# Designing a minibinder against a HipA N-terminal domain protein

The target is a protein from Gammaproteobacteria that contains a HipA N-terminal subdomain 1.

Target sequence: MEKGKRMIDLDSLNVWNDQRLVGHLWRNPIGAIGFSYAPEWLSRDGFRVSHTLPCGSHDFTPEEGIAHRFFANLLPEGGVREQIVRDLKISNTDFNLLRAIGGECAGALSILPVEQQPPPR

The site centers on the target's R27 to G31, where a short loop bearing P29 and I30 joins two strands. Around it lie the I8 to D11 loop, another loop carrying S91 and T93, and the helix residues E63 and N96.

Starting binder: SFMQLMKANAELLVEYTKKEATKKQAKALDKALDKIKNATTLEEVLKALRELLAEIEKIAKEQNDDEKFLNHMDFANSLIEKVEKVLQ

A model of the two together, with the target as the first chain:
């Protein structure tokens, strides 16, 4: 059900590890974030991105909050976050910050708009 | 189709916004949604989406609570941007 609703929702981002697509995240109209692993990631021995996000073909729904908490924790907080929101002139929402700066998150993951691909090495 | 997807997302947005709306506000949201559902061109969809955003902004002001509706307004803006990109 939630995955079918994601097909209707145009507000999605892709999650990458280097050049491999890990999965998809999306937001609902109140800004809650869901996540699902890409089938290719699962079939090619992809690792789980977090202990709280075990690999599987099911969706982590916006209502569960688990995916939202994980991805939001990748974002800066407080004054740094406020400055980014001001400089980029975006709404101060977790999804917008992920869309705007998710390609520059620390660690193994890069979060990009669906029309964008990771840069070549 | 792209137009059907925009209408479906607009309907979902109205559903969520009505959860925070008064009866009078909900009626205004339904009127805005009807214009979107009856649109036959993307230009008409764009105009109706802008009216829906304006209605959500009005609700936020009437309730004096921009933060409650921040995500709803952001979602509406995203739909408008998608239609604008297709129309150039």
């Amino acid at each position: 059900m939630e995955k079918g609703k994601r097909m209707i929702d145009l507000d999605s981002l892709n999650v990458w590890n280097d050049q491999r697509l890990v999965g998809h995240l999306w937001r609902n109209p109140i800004g809650a974030i869901g996540f699902s692993y890409a089938p290719e990631w699962l079939s090619r021995d992809g690792f789980r991105v977090s202990h709280t996000l075990p690999c599987g073909s099911h969706d982590f729904t916006p209502e569960e909050g688990i995916a939202h908490r994980f991805f939001a924790n990748l974002l800066p907080e407080g004054g740094v976050r406020e400055q980014i929101v001001r400089d980029l002139k975006i709404s101060n929402t977790d999804f917008n910050l992920l869309r705007a700066i998710g390609g520059e998150c620390a660690g193994a993951l890069s979060i990009l708009p669906v029309e964008q691909q990771p840069p070549p090495r | 189709s792209f137009m059907q997807l925009m209408k479906a997302n607009a309907e979902l947005l109205v559903e969520y916004t009505k959860k925070e709306a008064t009866k009078k506000q909900a009626k205004a949201l339904d009127k805005a949604l009807d214009k979107i559902k009856n649109a036959t061109t993307l230009e008409e969809v764009l105009k109706a989406l802008r009216e829906l955003l304006a209605e959500i902004e009005k609700i936020a002001k009437e309730q004096n609570d921009d933060e409650k509706f921040l995500n709803h307004m952001d979602f509406a803006n995203s739909l408008i941007e998608k239609v604008e990109k297709v129309l150039q």

This helical, 88-residue minibinder meets the target with helices 1 and 4. Every structure and outcome here comes from computer prediction, and none has been confirmed by experiment. Each trial mutates the baseline, meaning the best design so far, and is compared with it.

Trial 1. With D74→L, the binder likely ranks far below the baseline. In helix 4, D74 forms a salt bridge with the target's R27 and a hydrogen bond to its N96. Leucine's side chain can do neither, and the variant has no reliably modelled position on the target. This suggests that the polar pairing helps anchor the complex, and D74 stays.

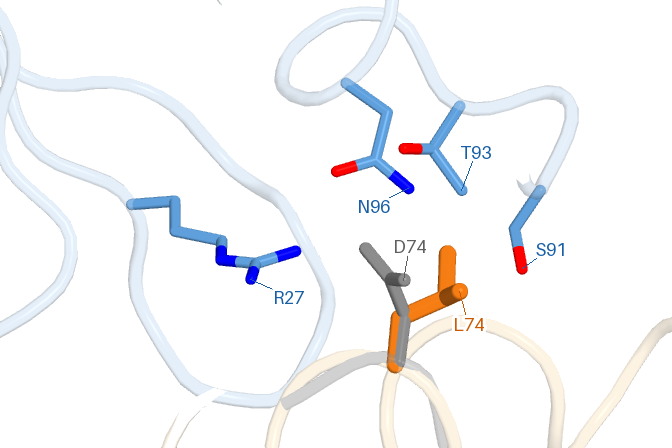
D74→L laid onto the baseline pose near the target's R27, T93 and N96, with the old side chain gray, the new one orange and target residues blue. Here and below, any dashes link polar atoms that lie close in one sampled model; only those that persist from model to model count as bonds in the text.

Trial 2. L12→E makes little difference to predicted binding. This helix 1 leucine rests against the target's P29, and glutamate does too, presumably through the carbons of its side chain. The binder's L5 and L13 also pick up contacts, with the target's K5 and P29 respectively. The position seems to tolerate a charge, but with no clear gain L12 is kept.

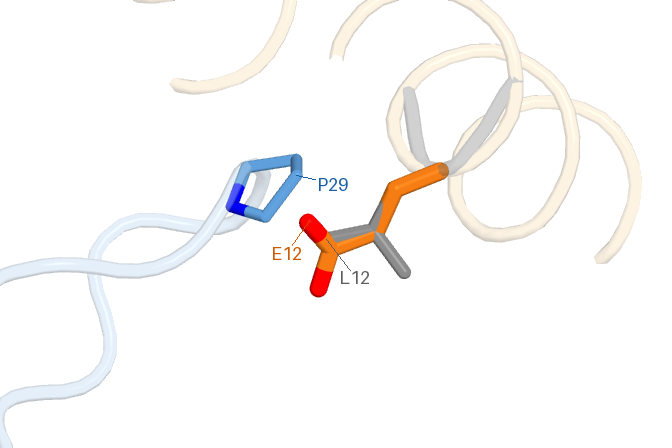
L12→E beside the target's P29, with the old binder laid onto the new pose.

Trial 3. Combining L12→V, L70→M and F75→W is likely a major setback. In the baseline, L12 touches the target's P29, L70 touches its T93, and F75 lies across its D11, N28 and P29. The variant cannot be placed with confidence. Tryptophan may be too bulky for the phenylalanine's spot, but the three effects cannot be separated, and all three mutations are dropped.

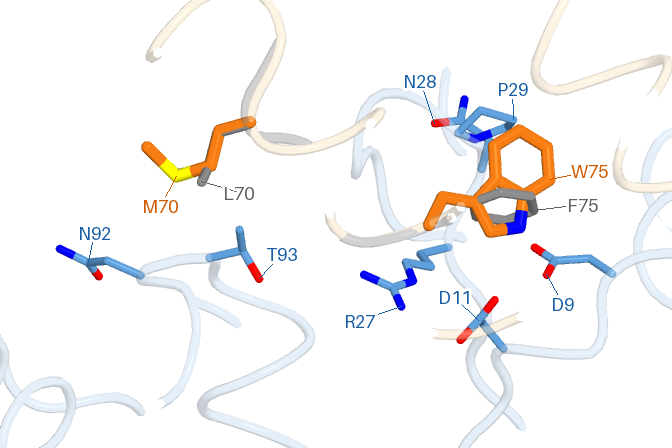
F75→W and L70→M laid onto the baseline pose near the target's D11, N28, P29 and T93.

Trial 4. A binder carrying A8→E, E55→K and L70→E likely falls well below the baseline, with no convincing docked structure. Neither A8 in helix 1 nor E55 in helix 3 touches the target steadily, while L70 leans on the target's T93. A charge at position 70 could be the trouble, though the other two might disturb the binder's own fold. None is kept.

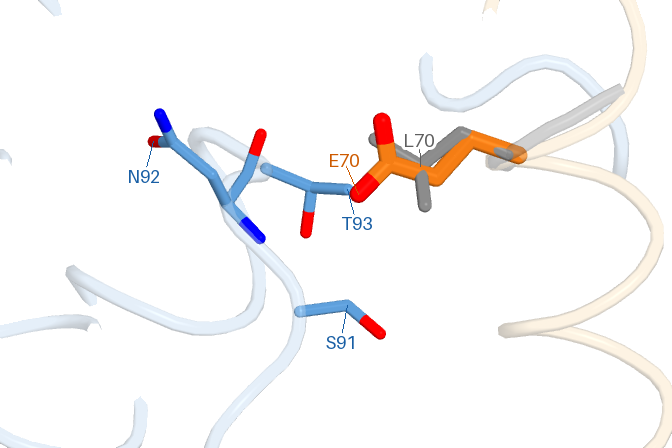
L70→E laid onto the baseline pose beside the target's S91, N92 and T93.

Trial 5. H72→M together with K82→Q is predicted to improve binding. Methionine gives up the histidine's contact with the target's I30 but keeps the hydrogen bond to P29, which runs between backbones. Glutamine lies against the target's L10, as lysine did, and adds a hydrogen bond to D11. The binder's L13 also reaches P29. The new bond is a plausible reason for the gain, though neither mutation is tested alone. Both enter the baseline.

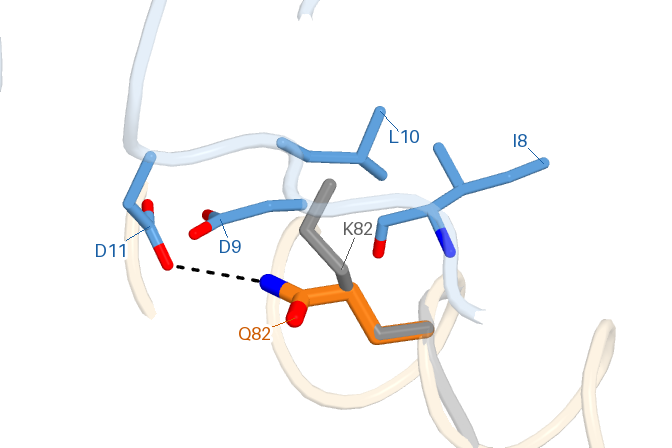
K82→Q beside the target's I8 to D11, with the old binder laid onto the new pose.

Trial 6. The set L70→K, M72→H and Q82→K is likely a large step back, and it is discarded. It removes the glutamine that bonds to the target's D11 and puts a charge where L70 meets T93. Because two of the mutations are reversions, this is simply the starting design plus L70→K. The starting design has a predicted interface and this variant has no dependable one, which points to lysine being a poor fit at position 70.

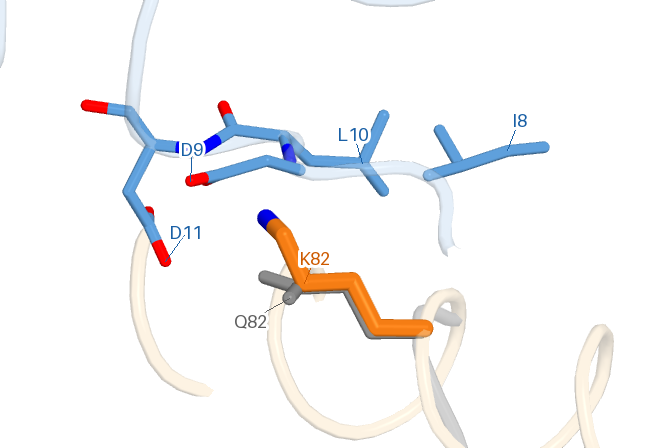
Q82→K laid onto the baseline pose beside the target's I8 to D11.

Trial 7. With N71→R and E81→D, the binder likely ranks far behind the baseline, and its placement becomes uncertain. N71 nestles against the target's I30 and G31 and hydrogen bonds to the I30 backbone, while E81 touches the target's L10. Arginine may be too long for such a close approach, and aspartate too short to reach L10. Either could matter, and both are dropped.

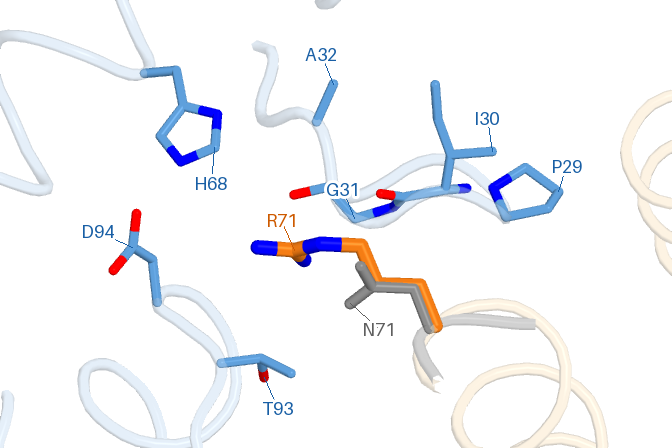
N71→R laid onto the baseline pose near the target's P29, I30, G31 and T93.

Trial 8. Y16→F is expected to impair binding severely. In the current baseline, this helix 1 tyrosine covers the target's P29 and I30 and hydrogen bonds to its N28 and E63. Phenylalanine keeps the ring and lacks only the hydroxyl, yet the complex no longer models convincingly. The hydroxyl's bonds therefore appear essential, and Y16 stays.

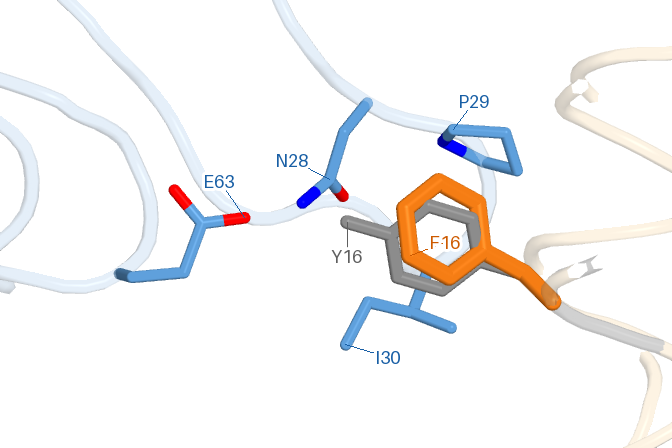
Y16→F laid onto the baseline pose among the target's N28, P29, I30 and E63.

Trial 9. Pairing L13→F with D74→E is likely a serious setback, leaving no trustworthy binding geometry. L13 sits against the target's P29, where a phenyl ring may be too large. Glutamate keeps the charge of D74, but its extra carbon could misalign the bonds to the target's R27 and N96. The two explanations cannot be told apart, and the baseline is unchanged.

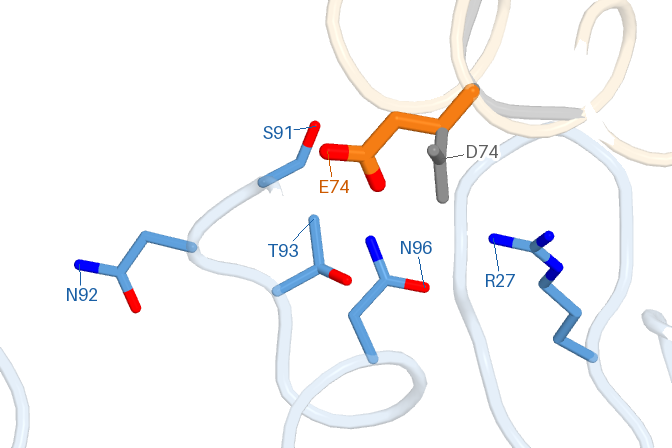
D74→E laid onto the baseline pose near the target's R27, S91 and N96.

Trial 10. N71→T plus E81→P likely puts the binder far below the baseline, again without a clear docking position. Threonine is polar but shorter and branched, so it may miss the bond that N71 makes to the target's I30 backbone. Proline replaces a residue touching the target's L10 and could also kink helix 4, so this trial says little about threonine itself. Neither is adopted.

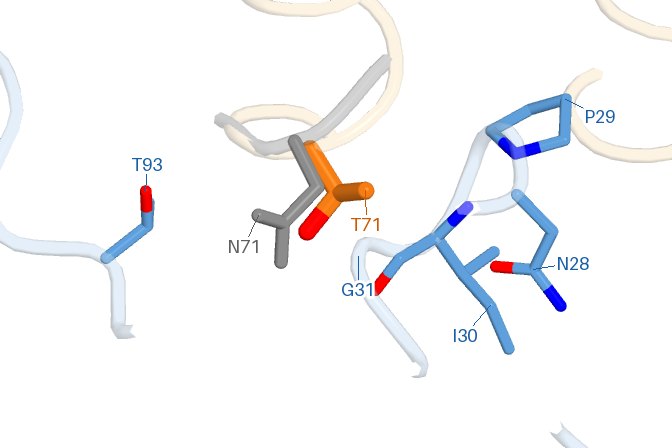
N71→T laid onto the baseline pose beside the target's P29, I30 and G31.

Trial 11. Y16→L sharply weakens predicted binding, and the modelled complex is unreliable. Leucine could offer a greasy surface to the target's P29 and I30, but like phenylalanine it cannot replace the hydrogen bonds to N28 and E63. Hydrophobic contact alone seems insufficient here, so tyrosine remains.

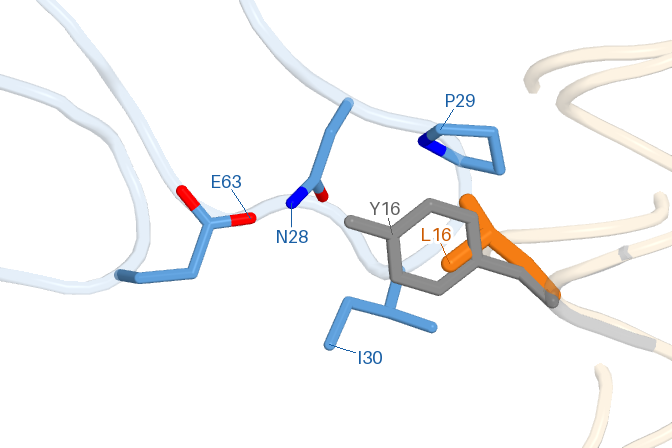
Y16→L laid onto the baseline pose among the target's N28, P29, I30 and E63.

Trial 12. K85→R is likely an improvement. Near the end of helix 4, lysine has no steady contact with the target, whereas arginine just grazes its L10. Arginine's longer reach and flat tip may suit this loop, though so light a touch hardly explains the gain. R85 joins the baseline.

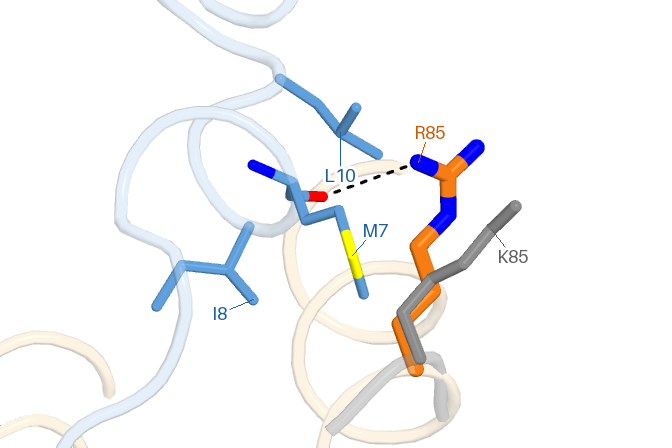
K85→R near the target's M7, I8 and L10.

Trial 13. With L5→R, K37→M and R50→K, the binder likely ranks above the baseline. Early in helix 1, L5 has no steady target contact, but arginine forms a salt bridge with the target's D9 and a hydrogen bond to its I8 backbone. Positions 37 and 50, in helices 2 and 3, stay off the interface. Elsewhere, the binder's S78 gains a hydrogen bond to the target's R27, and L70 loses touch with T93. R5 is the most visible explanation, though it is not isolated, and all three mutations carry forward.

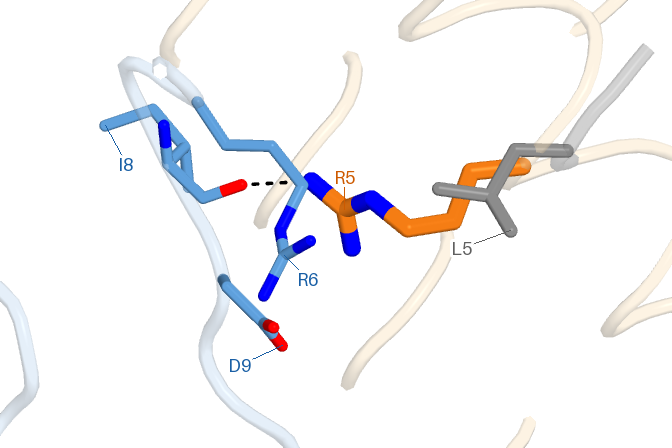
L5→R beside the target's R6, I8 and D9.

Trial 14. L13→W is predicted to harm binding considerably. Tryptophan still touches the target's P29, and the binder's L70 regains T93. However, M72 loses its backbone hydrogen bond to P29, and R85 loses a contact it has in the baseline with the target's I8. The larger ring may nudge the binder out of position, in keeping with the result for the variant containing L13→F. Leucine is retained.

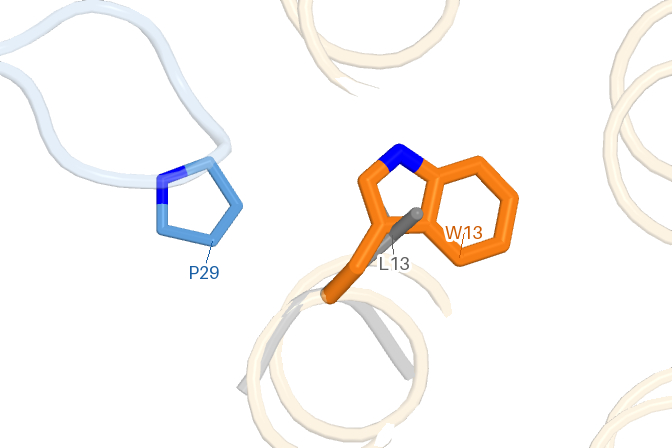
L13→W against the target's P29.

Trial 15. The trio Y16→R, N71→D and S78→Q is likely a heavy loss, with no credible arrangement on the target. Arginine replaces the ring over the target's P29 and I30. Aspartate cannot donate a side-chain hydrogen bond to the I30 backbone as asparagine can. Glutamine is larger than the serine that bonds to the target's D11 and R27. Any of these could be responsible, and none is kept.

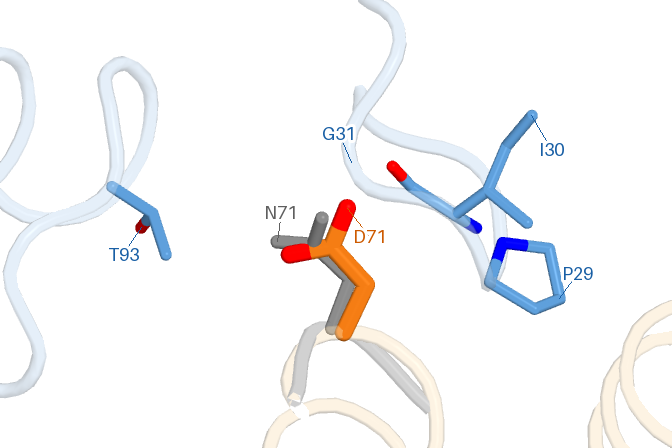
N71→D laid onto the baseline pose near the target's P29, I30, G31 and T93.

Trial 16. With N71→I, D74→L and R85→L, the binder likely ranks far beneath the baseline and finds no well-defined pose. The hydrophobic replacements cannot make N71's bond to the target's I30 or D74's bonds to R27, N96 and, in this baseline, S91. R85's contacts with the target's I8 and L10 are also at stake. D74→L was very costly alone, so the other two cannot be judged. All are rejected.

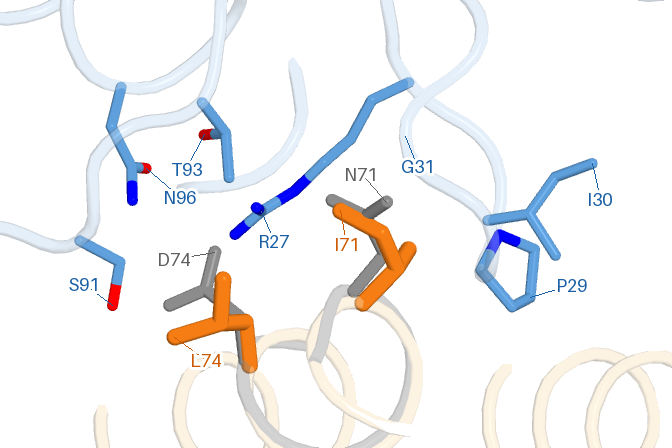
N71→I and D74→L laid onto the baseline pose near the target's R27, I30, S91 and N96.

Trial 17. D74→L with S78→D is expected to impair binding badly, and no confident complex emerges. An aspartate at 78 could in principle take over the salt bridge to the target's R27, but there is no sign of such a rescue. It would also sit near the target's negatively charged D11, to which serine hydrogen bonds. The baseline stands.

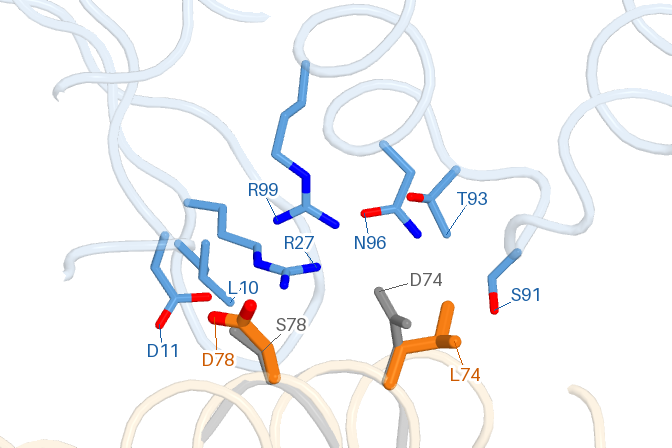
S78→D and D74→L laid onto the baseline pose near the target's D11, R27, S91 and N96.

The best design overall is the one from trial 13, carrying L5→R, K37→M, R50→K, H72→M, K82→Q and K85→R. It is predicted to bind far better than the starting design, with a confidently modelled interface.

Final binder: SFMQRMKANAELLVEYTKKEATKKQAKALDKALDKIMNATTLEEVLKALKELLAEIEKIAKEQNDDEKFLNMMDFANSLIEQVERVLQ

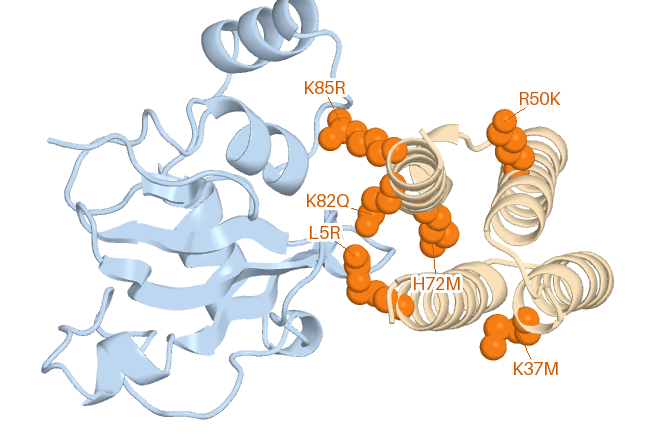
The whole final complex, with the target pale blue, the binder pale orange and the side chains that differ from the start as orange spheres.

The predictions favor a binder that wraps the target's P29 and I30 and surrounds them with well-placed polar bonds. The clearest preferences are tyrosine at binder position 16, whose hydroxyl reaches the target's N28 and E63, and aspartate at 74, facing its R27, S91 and N96. Leucine suits position 13, F75 covers the target's R27 to P29, and position 72 bonds through its backbone. The compact polar side chains of N71 and S78 also look worth keeping, though they were only changed alongside other residues.

The predicted gains all coincide with new contacts on the target's I8 to D11 loop. There the favored design offers arginine at 5 for D9, glutamine at 82 for L10 and D11, and arginine at 85 against I8 and L10, with E81 and V86 adding packing. Position 12 accepts either leucine or glutamate. The predictions argue against nonpolar replacements for Y16 or D74, large rings at 13, a charge at 70 and, on general chemical grounds, proline within helix 4.